Side-chain replacements in a minibinder against bifunctional pyrimidine operon regulatory protein/uracil phosphoribosyltransferase

The target was the bifunctional pyrimidine operon regulatory protein/uracil phosphoribosyltransferase from Bacteroidota.

Target sequence: MSEKIVFNYVELELSVNRLCWQLIENHSDFSDTVLIGMQPRGYQLAQKIHSKLIELSPVSNISLGSLDITFFRDDFRRREAPISPNQTDIDFLVEGKKVVFIDDVLYTGRSIRAGMDAINSFGRPKQIELLVLIDRRFSRELPIEPNYVGMTVDAIDTEKVIVEWDKDLTHKARVSLIRE

Starting binder sequence: MTKLEKTIAELIKNAYESTDDPIVRIYTMILVEPEEGKMYIQLIAYKLTEDGTKEAFYEVREIDLEDALGEAN

Here is the predicted structure of the unmutated complex.
């Protein structure tokens, strides 16, 4: 197993900053917008984006939630699935809102499709947008494309793209390709 | 003119020169990374295409933090 760092912590921060400005351009004060991070790793990105948006904008409150898709994945039968409600945190109205799904890596699109199914339990959004930090653009299995992309990675099928956030002063955020 | 001011001016000029479409919004941001001694100046521009769609494009410049407030060449 080998690891290749493809984006360092500076590149991640610059991408997050840019993504935040793109959201501000399209959503302004976020009064009819909610952010939903895909558990588990997409929620980490959603938290960073939420914090940065509060920092950059005069808006005092932006709705942020998390969504677990375990029961909506098409491979959950092959393993014991955790009970979904314990990992989902949506305590705001979704009905009629603009929903921005946030995930760290867009690969096949199957997790996003599952998220679209899952969100219906909370109301009917006016519109759904997709924000991803990393787009593996040639690996799609569904007609799902992001509205906001941090960076593009062209990885071969045997490689896994991992986004890591800061752990401590010696382990900075990074995006890696891991080859089995 | 400081190196910072010149860099921002060049980014804006390049944005306008990169397209014939009207520019309808520009965001600029500065990221200071003290551990590296670097300053990153980000520009994000929105142009309005012929079909009425806003399209984003962006550029980043890196300068040494110690030079940023010094006079530009």
């Amino acid at each position: 197993m080998s690891e290749k760092i493809v984006f360092n912590y500076v590149e991640l921060e610059l991408s997050v900053n840019r993504l935040c400005w793109q959201l501000i351009e399209n959503h302004s004060d976020f009064s009819d917008t909610v952010l939903i991070g895909m558990q588990p790793r997409g929620y980490q990105l959603a938290q960073k984006i939420h914090s940065k948006l509060i920092e950059l904008s005069p808006v005092s409150n932006i709705s942020l939630g998390s969504l677990d898709i375990t029961f909506f994945r098409d491979d959950f039968r092959r393993r014991e699935a955790p009970i979904s409600p314990n990992q989902t945190d949506i305590d705001f109205l979704v009905e009629g809102k603009k929903v921005v799904f946030i995930d760290d890596v867009l690969y096949t699109g199957r997790s996003i499709r599952a998220g679209m199914d899952a969100i219906n339990s909370f109301g009917r959004p006016k519109q759904i947008e997709l924000l991803v930090l990393i787009d593996r653009r040639f690996s799609r299995e569904l007609p799902i494309e992001p509205n906001y992309v941090g960076m593009t990675v062209d990885a071969i099928d045997t490689e896994k793209v991992i986004v890591e956030w800061d752990k401590d002063l010696t382990h900075k955020a990074r995006v890696s390709l891991i080859r089995e | 003119m400081t190196k910072l001011e010149k860099t921002i001016a060049e980014l804006i000029k390049n944005a306008y020169e990169s397209t014939d479409d009207p520019i309808v919004r520009i965001y600029t941001m500065i990221l200071v990374e003290p551990e590296e001694g670097k300053m990153y100046i980000q520009l994000i521009a929105y142009k309005l295409t012929e079909d009425g769609t806003k399209e984003a494009f962006y550029e980043v410049r890196e300068i040494d933090l110690e030079d940023a407030l010094g006079e530009a060449n």

None of these binders was made or tested, and all structures and binding effects are computed predictions.

Mutant 1. Binder tyrosine 46 was changed to lysine and valine 60 to isoleucine, and the predicted grip on the target loosened. In the parent (the best design so far), Tyr46 on strand 2 lay against target Gln22 and Glu25, while Val60 on strand 3 only grazed target Leu14. The mutant could not be placed reliably on the target. Losing the aromatic ring may have mattered, but the two replacements were not separated.

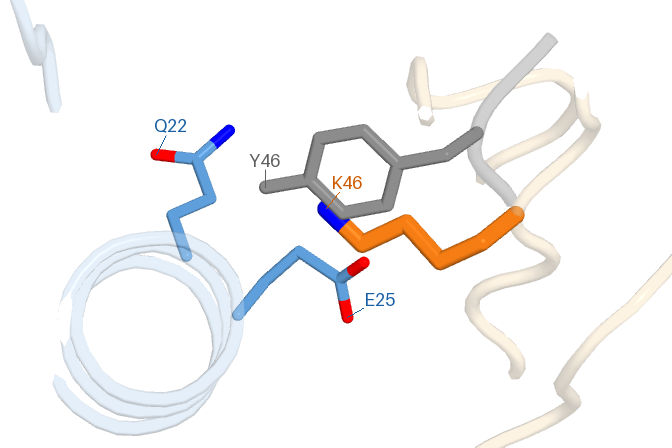
Binder tyrosine 46 to lysine near target Gln22 and Glu25, with the old side chain gray, the new one orange and target residues blue. Here and below, any dashes link polar atoms that lie close in one sampled model; only those that persist from model to model count as bonds in the text.

Mutant 2. With binder arginine 25 changed to proline, the design underperformed the parent in predicted binding. Arg25, on strand 1, had rested against target Glu25 and formed a salt bridge with it. No dependable complex emerged for the mutant. Proline cannot supply the positive charge and also tends to disrupt strands.

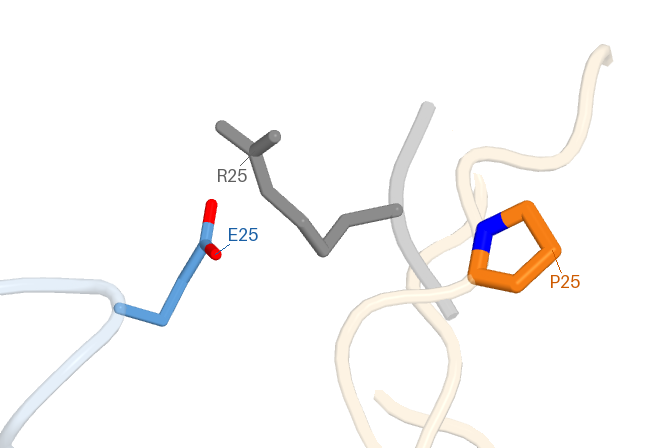
Binder arginine 25 to proline, overlaid on the parent's pose, with target Glu25.

Mutant 3. According to the prediction, changing glutamate 36 to phenylalanine and lysine 54 to arginine made the binder far worse at holding the target. Its loop residue Glu36 had hydrogen-bonded to target Tyr9, and Lys54 on strand 3 had formed a salt bridge with target Glu25. The mutant's binding position was uncertain. Phenylalanine cannot keep that hydrogen bond, whereas arginine retains the charge, but either replacement could have been responsible.

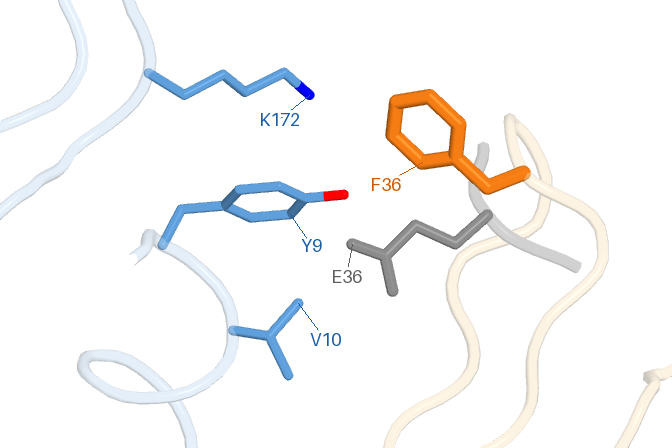
Binder glutamate 36 to phenylalanine, with target Tyr9, Val10 and Lys172.

Mutant 4. For binder alanine 9 to glutamate, predicted affinity rose relative to the parent. This position in helix 1 had no persistent contact with the target before or after, so the contacts did not explain the gain. The mutant became the parent.

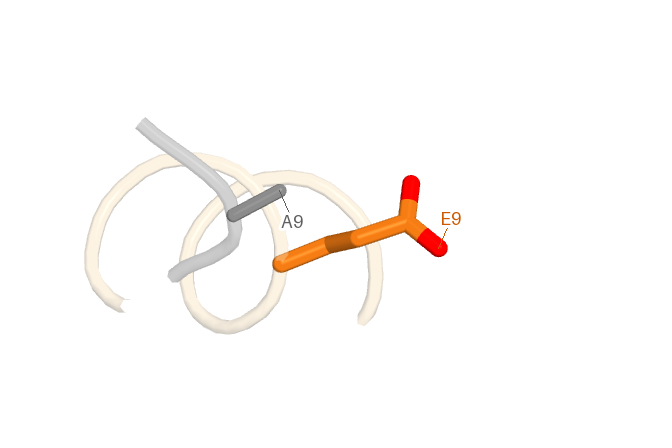
Binder alanine 9 to glutamate, with no target residue near enough to be drawn.

Mutant 5. When binder arginine 25 was changed to glutamate, the modelled grip loosened greatly. The parent's salt bridge to target Glu25 was no longer possible, and no reliable arrangement of the two proteins was found. Repulsion between the two carboxylates was a likely cause. Together with the proline mutant, this suggested a preference for positive charge here.

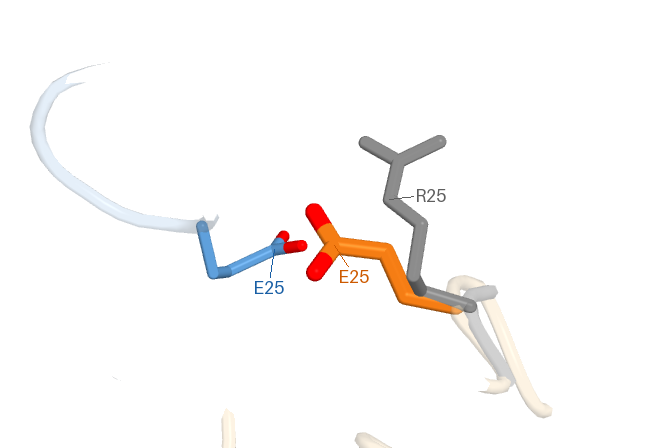
Binder arginine 25 to glutamate, overlaid on the parent's pose, with target Glu25.

Mutant 6. Assessed with isoleucine 44 changed to phenylalanine, the binder fell far short of the parent in predicted binding. In this parent, Ile44 on strand 2 lay against target Arg18; the larger ring reached Trp21 and Gln22 as well. Binder Met29 and Gln42 gained contact with target Arg18, and binder Leu31 with target Val10. However, binder Tyr27 no longer packed against target Glu25, and Gln42 lost its hydrogen bond to target Asn17. The added bulk may have shifted the interface at the expense of better interactions.

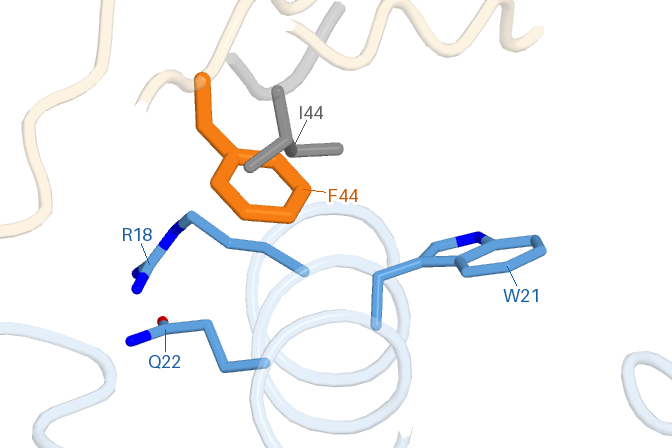
Binder isoleucine 44 to phenylalanine, with target Arg18, Trp21 and Gln22.

Mutant 7. Changing tyrosine 27 to phenylalanine was predicted to make the binder much worse at holding the target. Tyr27, on strand 1, had contacted target Trp21 and Glu25 and hydrogen-bonded to the latter. The mutant had no well-defined binding position. Removing the hydroxyl eliminated that bond, although this did not establish that the bond was needed with other side chains or neighbors.

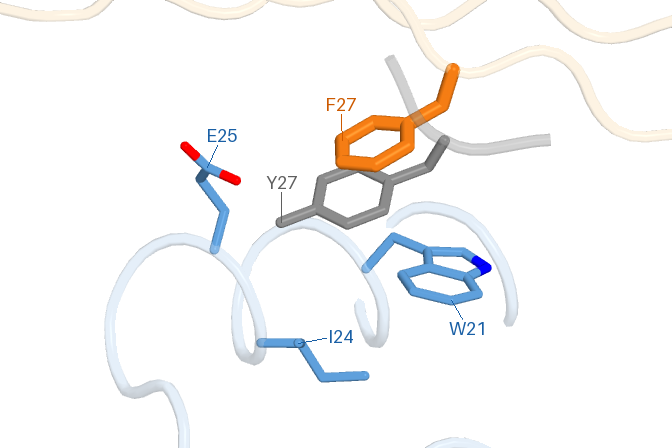
Binder tyrosine 27 to phenylalanine, with target Trp21, Ile24 and Glu25.

Mutant 8. For binder tyrosine 27 to histidine combined with tyrosine 46 to phenylalanine, computed affinity rose. His27 stayed against target Trp21 but gave up the tyrosine's packing and hydrogen bond with Glu25. Phe46 kept target Gln22 and Glu25 and added Trp21. Elsewhere, binder Met29, Leu31 and Ala56 gained contact with target Leu14, Val10 and Gln22, respectively. Better packing around Trp21 may have outweighed the lost bond, though this mutant alone could not divide the credit. Both replacements were carried forward.

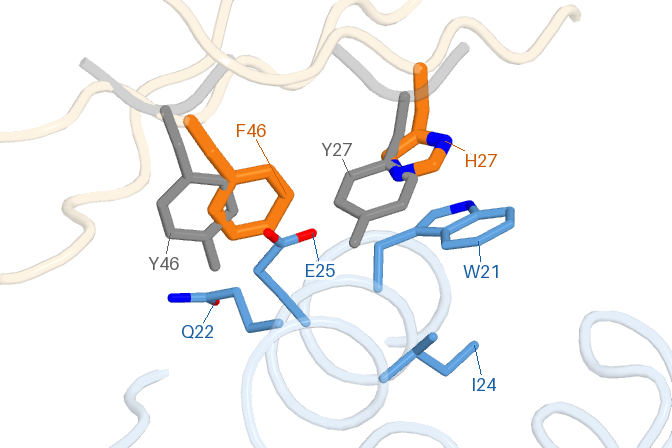
Binder tyrosine 46 to phenylalanine and tyrosine 27 to histidine, with target Trp21, Gln22, Ile24 and Glu25.

Mutant 9. Binder histidine 27 was returned to tyrosine and asparagine 73 changed to glutamine, and the predicted grip loosened. Tyr27 kept the contact with target Trp21 and regained the hydrogen bond to Glu25. The binder's terminal residue 73 had no lasting target contact in either form. Restoring the bond thus brought no net benefit in this pair, and the contacts did not account for the decline.

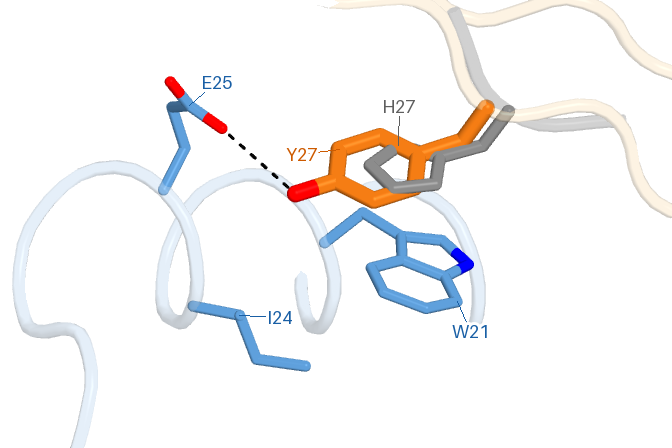
Binder histidine 27 to tyrosine, with target Trp21, Ile24 and Glu25.

Mutant 10. With phenylalanine 46 returned to tyrosine, the binder underperformed the parent by a wide margin in the prediction. Tyr46 still lay against target Gln22 and Glu25 and added a hydrogen bond to the Gln22 backbone, but lost Trp21. This single replacement showed that phenylalanine mattered alongside binder His27. The hydroxyl may have held the ring away from the tryptophan.

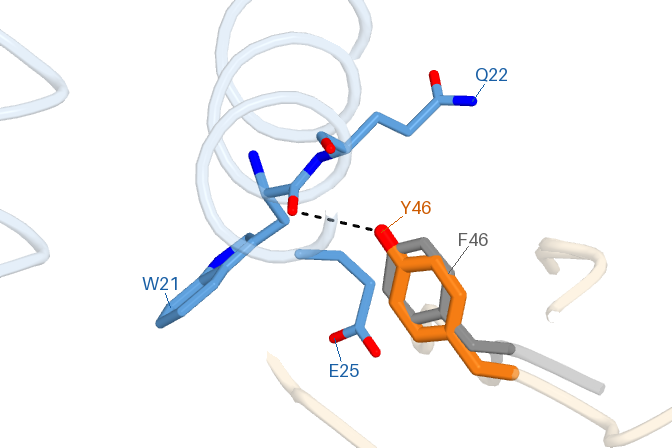
Binder phenylalanine 46 to tyrosine, with target Trp21, Gln22 and Glu25.

Mutant 11. According to the prediction, phenylalanine 46 to methionine made the binder worse at holding the target. Met46 retained only target Glu25, losing Trp21 and Gln22. Binder His27 gained a hydrogen bond to target Glu25, and binder Lys54 traded its packing against that residue for a bond to its backbone. Binder Met29 lost target Leu14. A flexible hydrophobic chain apparently covered this patch less well than a flat ring.

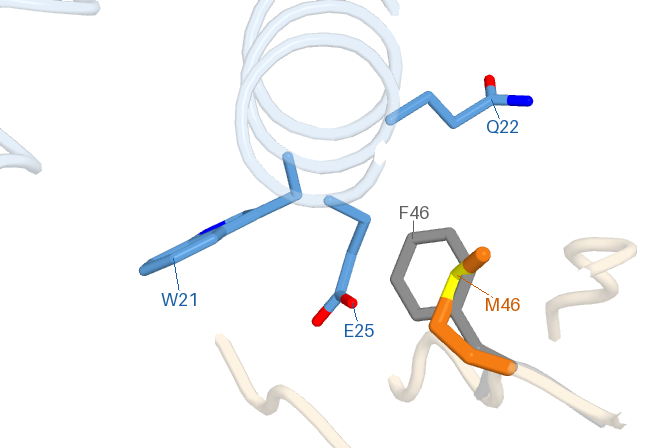
Binder phenylalanine 46 to methionine, with target Trp21, Gln22 and Glu25.

Mutant 12. For binder glutamate 35 to aspartate with phenylalanine 46 to tryptophan, expected affinity fell. Trp46 touched the same target residues as phenylalanine: Trp21, Gln22 and Glu25. In the binder loop, the shorter Asp35 lost the salt bridge that Glu35 had made with target Lys172. That loss was a plausible cause, but a poorer fit of the larger ring could not be excluded.

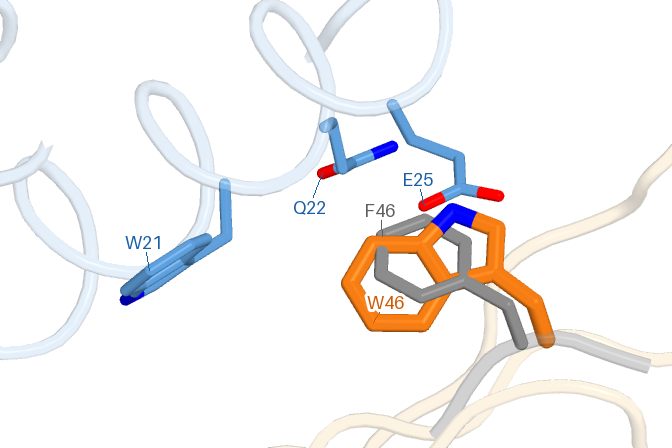
Binder phenylalanine 46 to tryptophan, with target Trp21, Gln22 and Glu25.

Mutant 13. When binder phenylalanine 46 was changed to glutamine, the computed grip loosened sharply. The parent's ring had spanned target Trp21, Gln22 and Glu25, whereas the mutant could not be positioned with any certainty. A polar amide was probably a poor substitute for that broad nonpolar face.

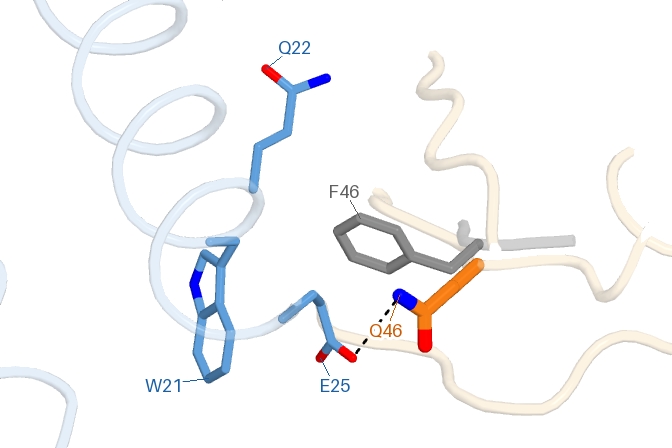
Binder phenylalanine 46 to glutamine, with target Trp21, Gln22 and Glu25.

Mutant 14. Assessed with histidine 27 changed to isoleucine, the binder performed about like the parent in predicted binding. Ile27 also rested on target Trp21, although binder Arg25 no longer packed against target Glu25, nor binder Met29 against target Leu14. With Phe46 present, position 27 apparently needed neither a ring nor a hydrogen bond. The parent kept His27.

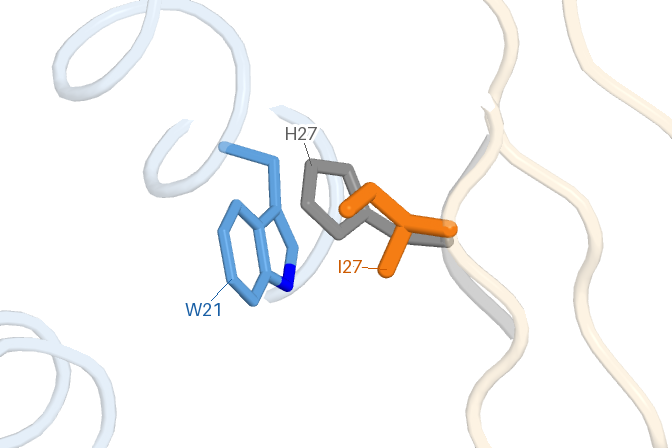
Binder histidine 27 to isoleucine, with target Trp21.

Mutant 15. Changing glutamate 33 to aspartate was predicted to make the binder better at holding the target. In this parent, Glu33 on strand 1 formed a salt bridge with target Lys172; Asp33 instead hydrogen-bonded to target Tyr9. Contacts along binder strand 3 also changed. Thr53 came against target Glu25, and Glu55 gained a salt bridge to target Arg18 and a hydrogen bond to Gln22. Binder Lys54 lost its packing and salt bridge with target Glu25, and Ala56 lost target Gln22. The shorter acid may have let the sheet settle more favorably. The replacement was kept.

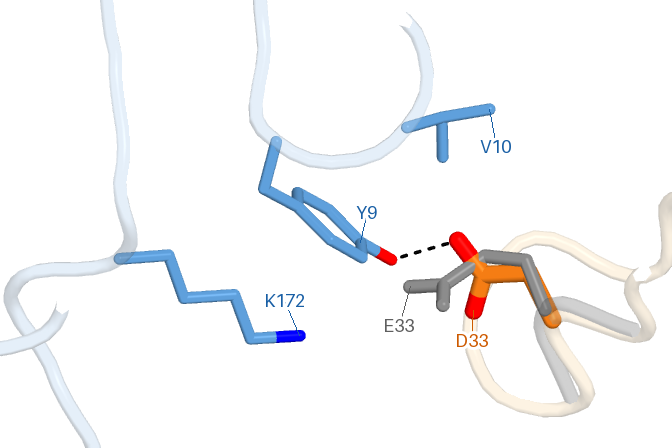
Binder glutamate 33 to aspartate, with target Tyr9, Val10 and Lys172.

Mutant 15 was the best design overall, with a confidently modelled interface and far better predicted binding than the start. It carried alanine 9 to glutamate, tyrosine 27 to histidine, glutamate 33 to aspartate and tyrosine 46 to phenylalanine.

Final binder sequence: MTKLEKTIEELIKNAYESTDDPIVRIHTMILVDPEEGKMYIQLIAFKLTEDGTKEAFYEVREIDLEDALGEAN

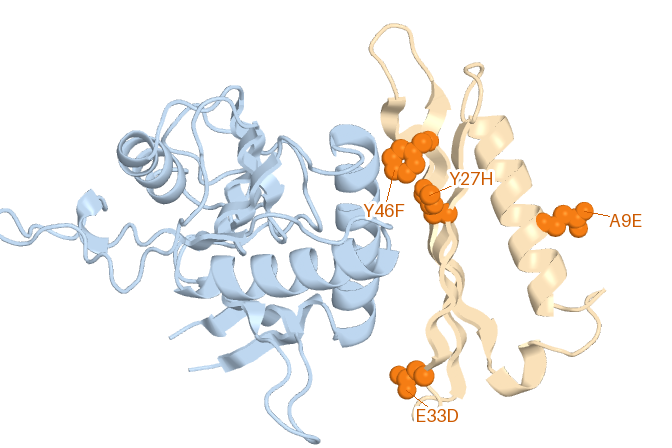
The final complex, with the target pale blue, the binder pale orange and side chains that differ from the start as orange spheres.

Overall, the predictions favored a binder sheet laid along the target helix from Tyr9 to Glu25. Around target Trp21, they favored phenylalanine at binder position 46, isoleucine at 44, and histidine or isoleucine at 27. Binder Met29, Leu31, Tyr40 and Val60 together covered target Val10 and Leu14, while binder Gln42 hydrogen-bonded to target Asn17 and the Leu14 backbone, and Tyr58 lay against target Arg18. Of these supporting positions, none was varied alone.

Around this core, the preferred design paired binder Arg25 with target Glu25, binder Glu35 with target Lys172, and binder Glu55 with target Arg18. A short acid at binder position 33 was favored beside target Tyr9, and glutamate at binder position 9 helped for reasons the contacts did not reveal. The predictions argued against proline or glutamate at binder position 25, phenylalanine at 44, phenylalanine at 27 alongside Tyr46, and tyrosine, methionine or glutamine at 46. Extra contacts or hydrogen bonds did not by themselves improve predicted binding.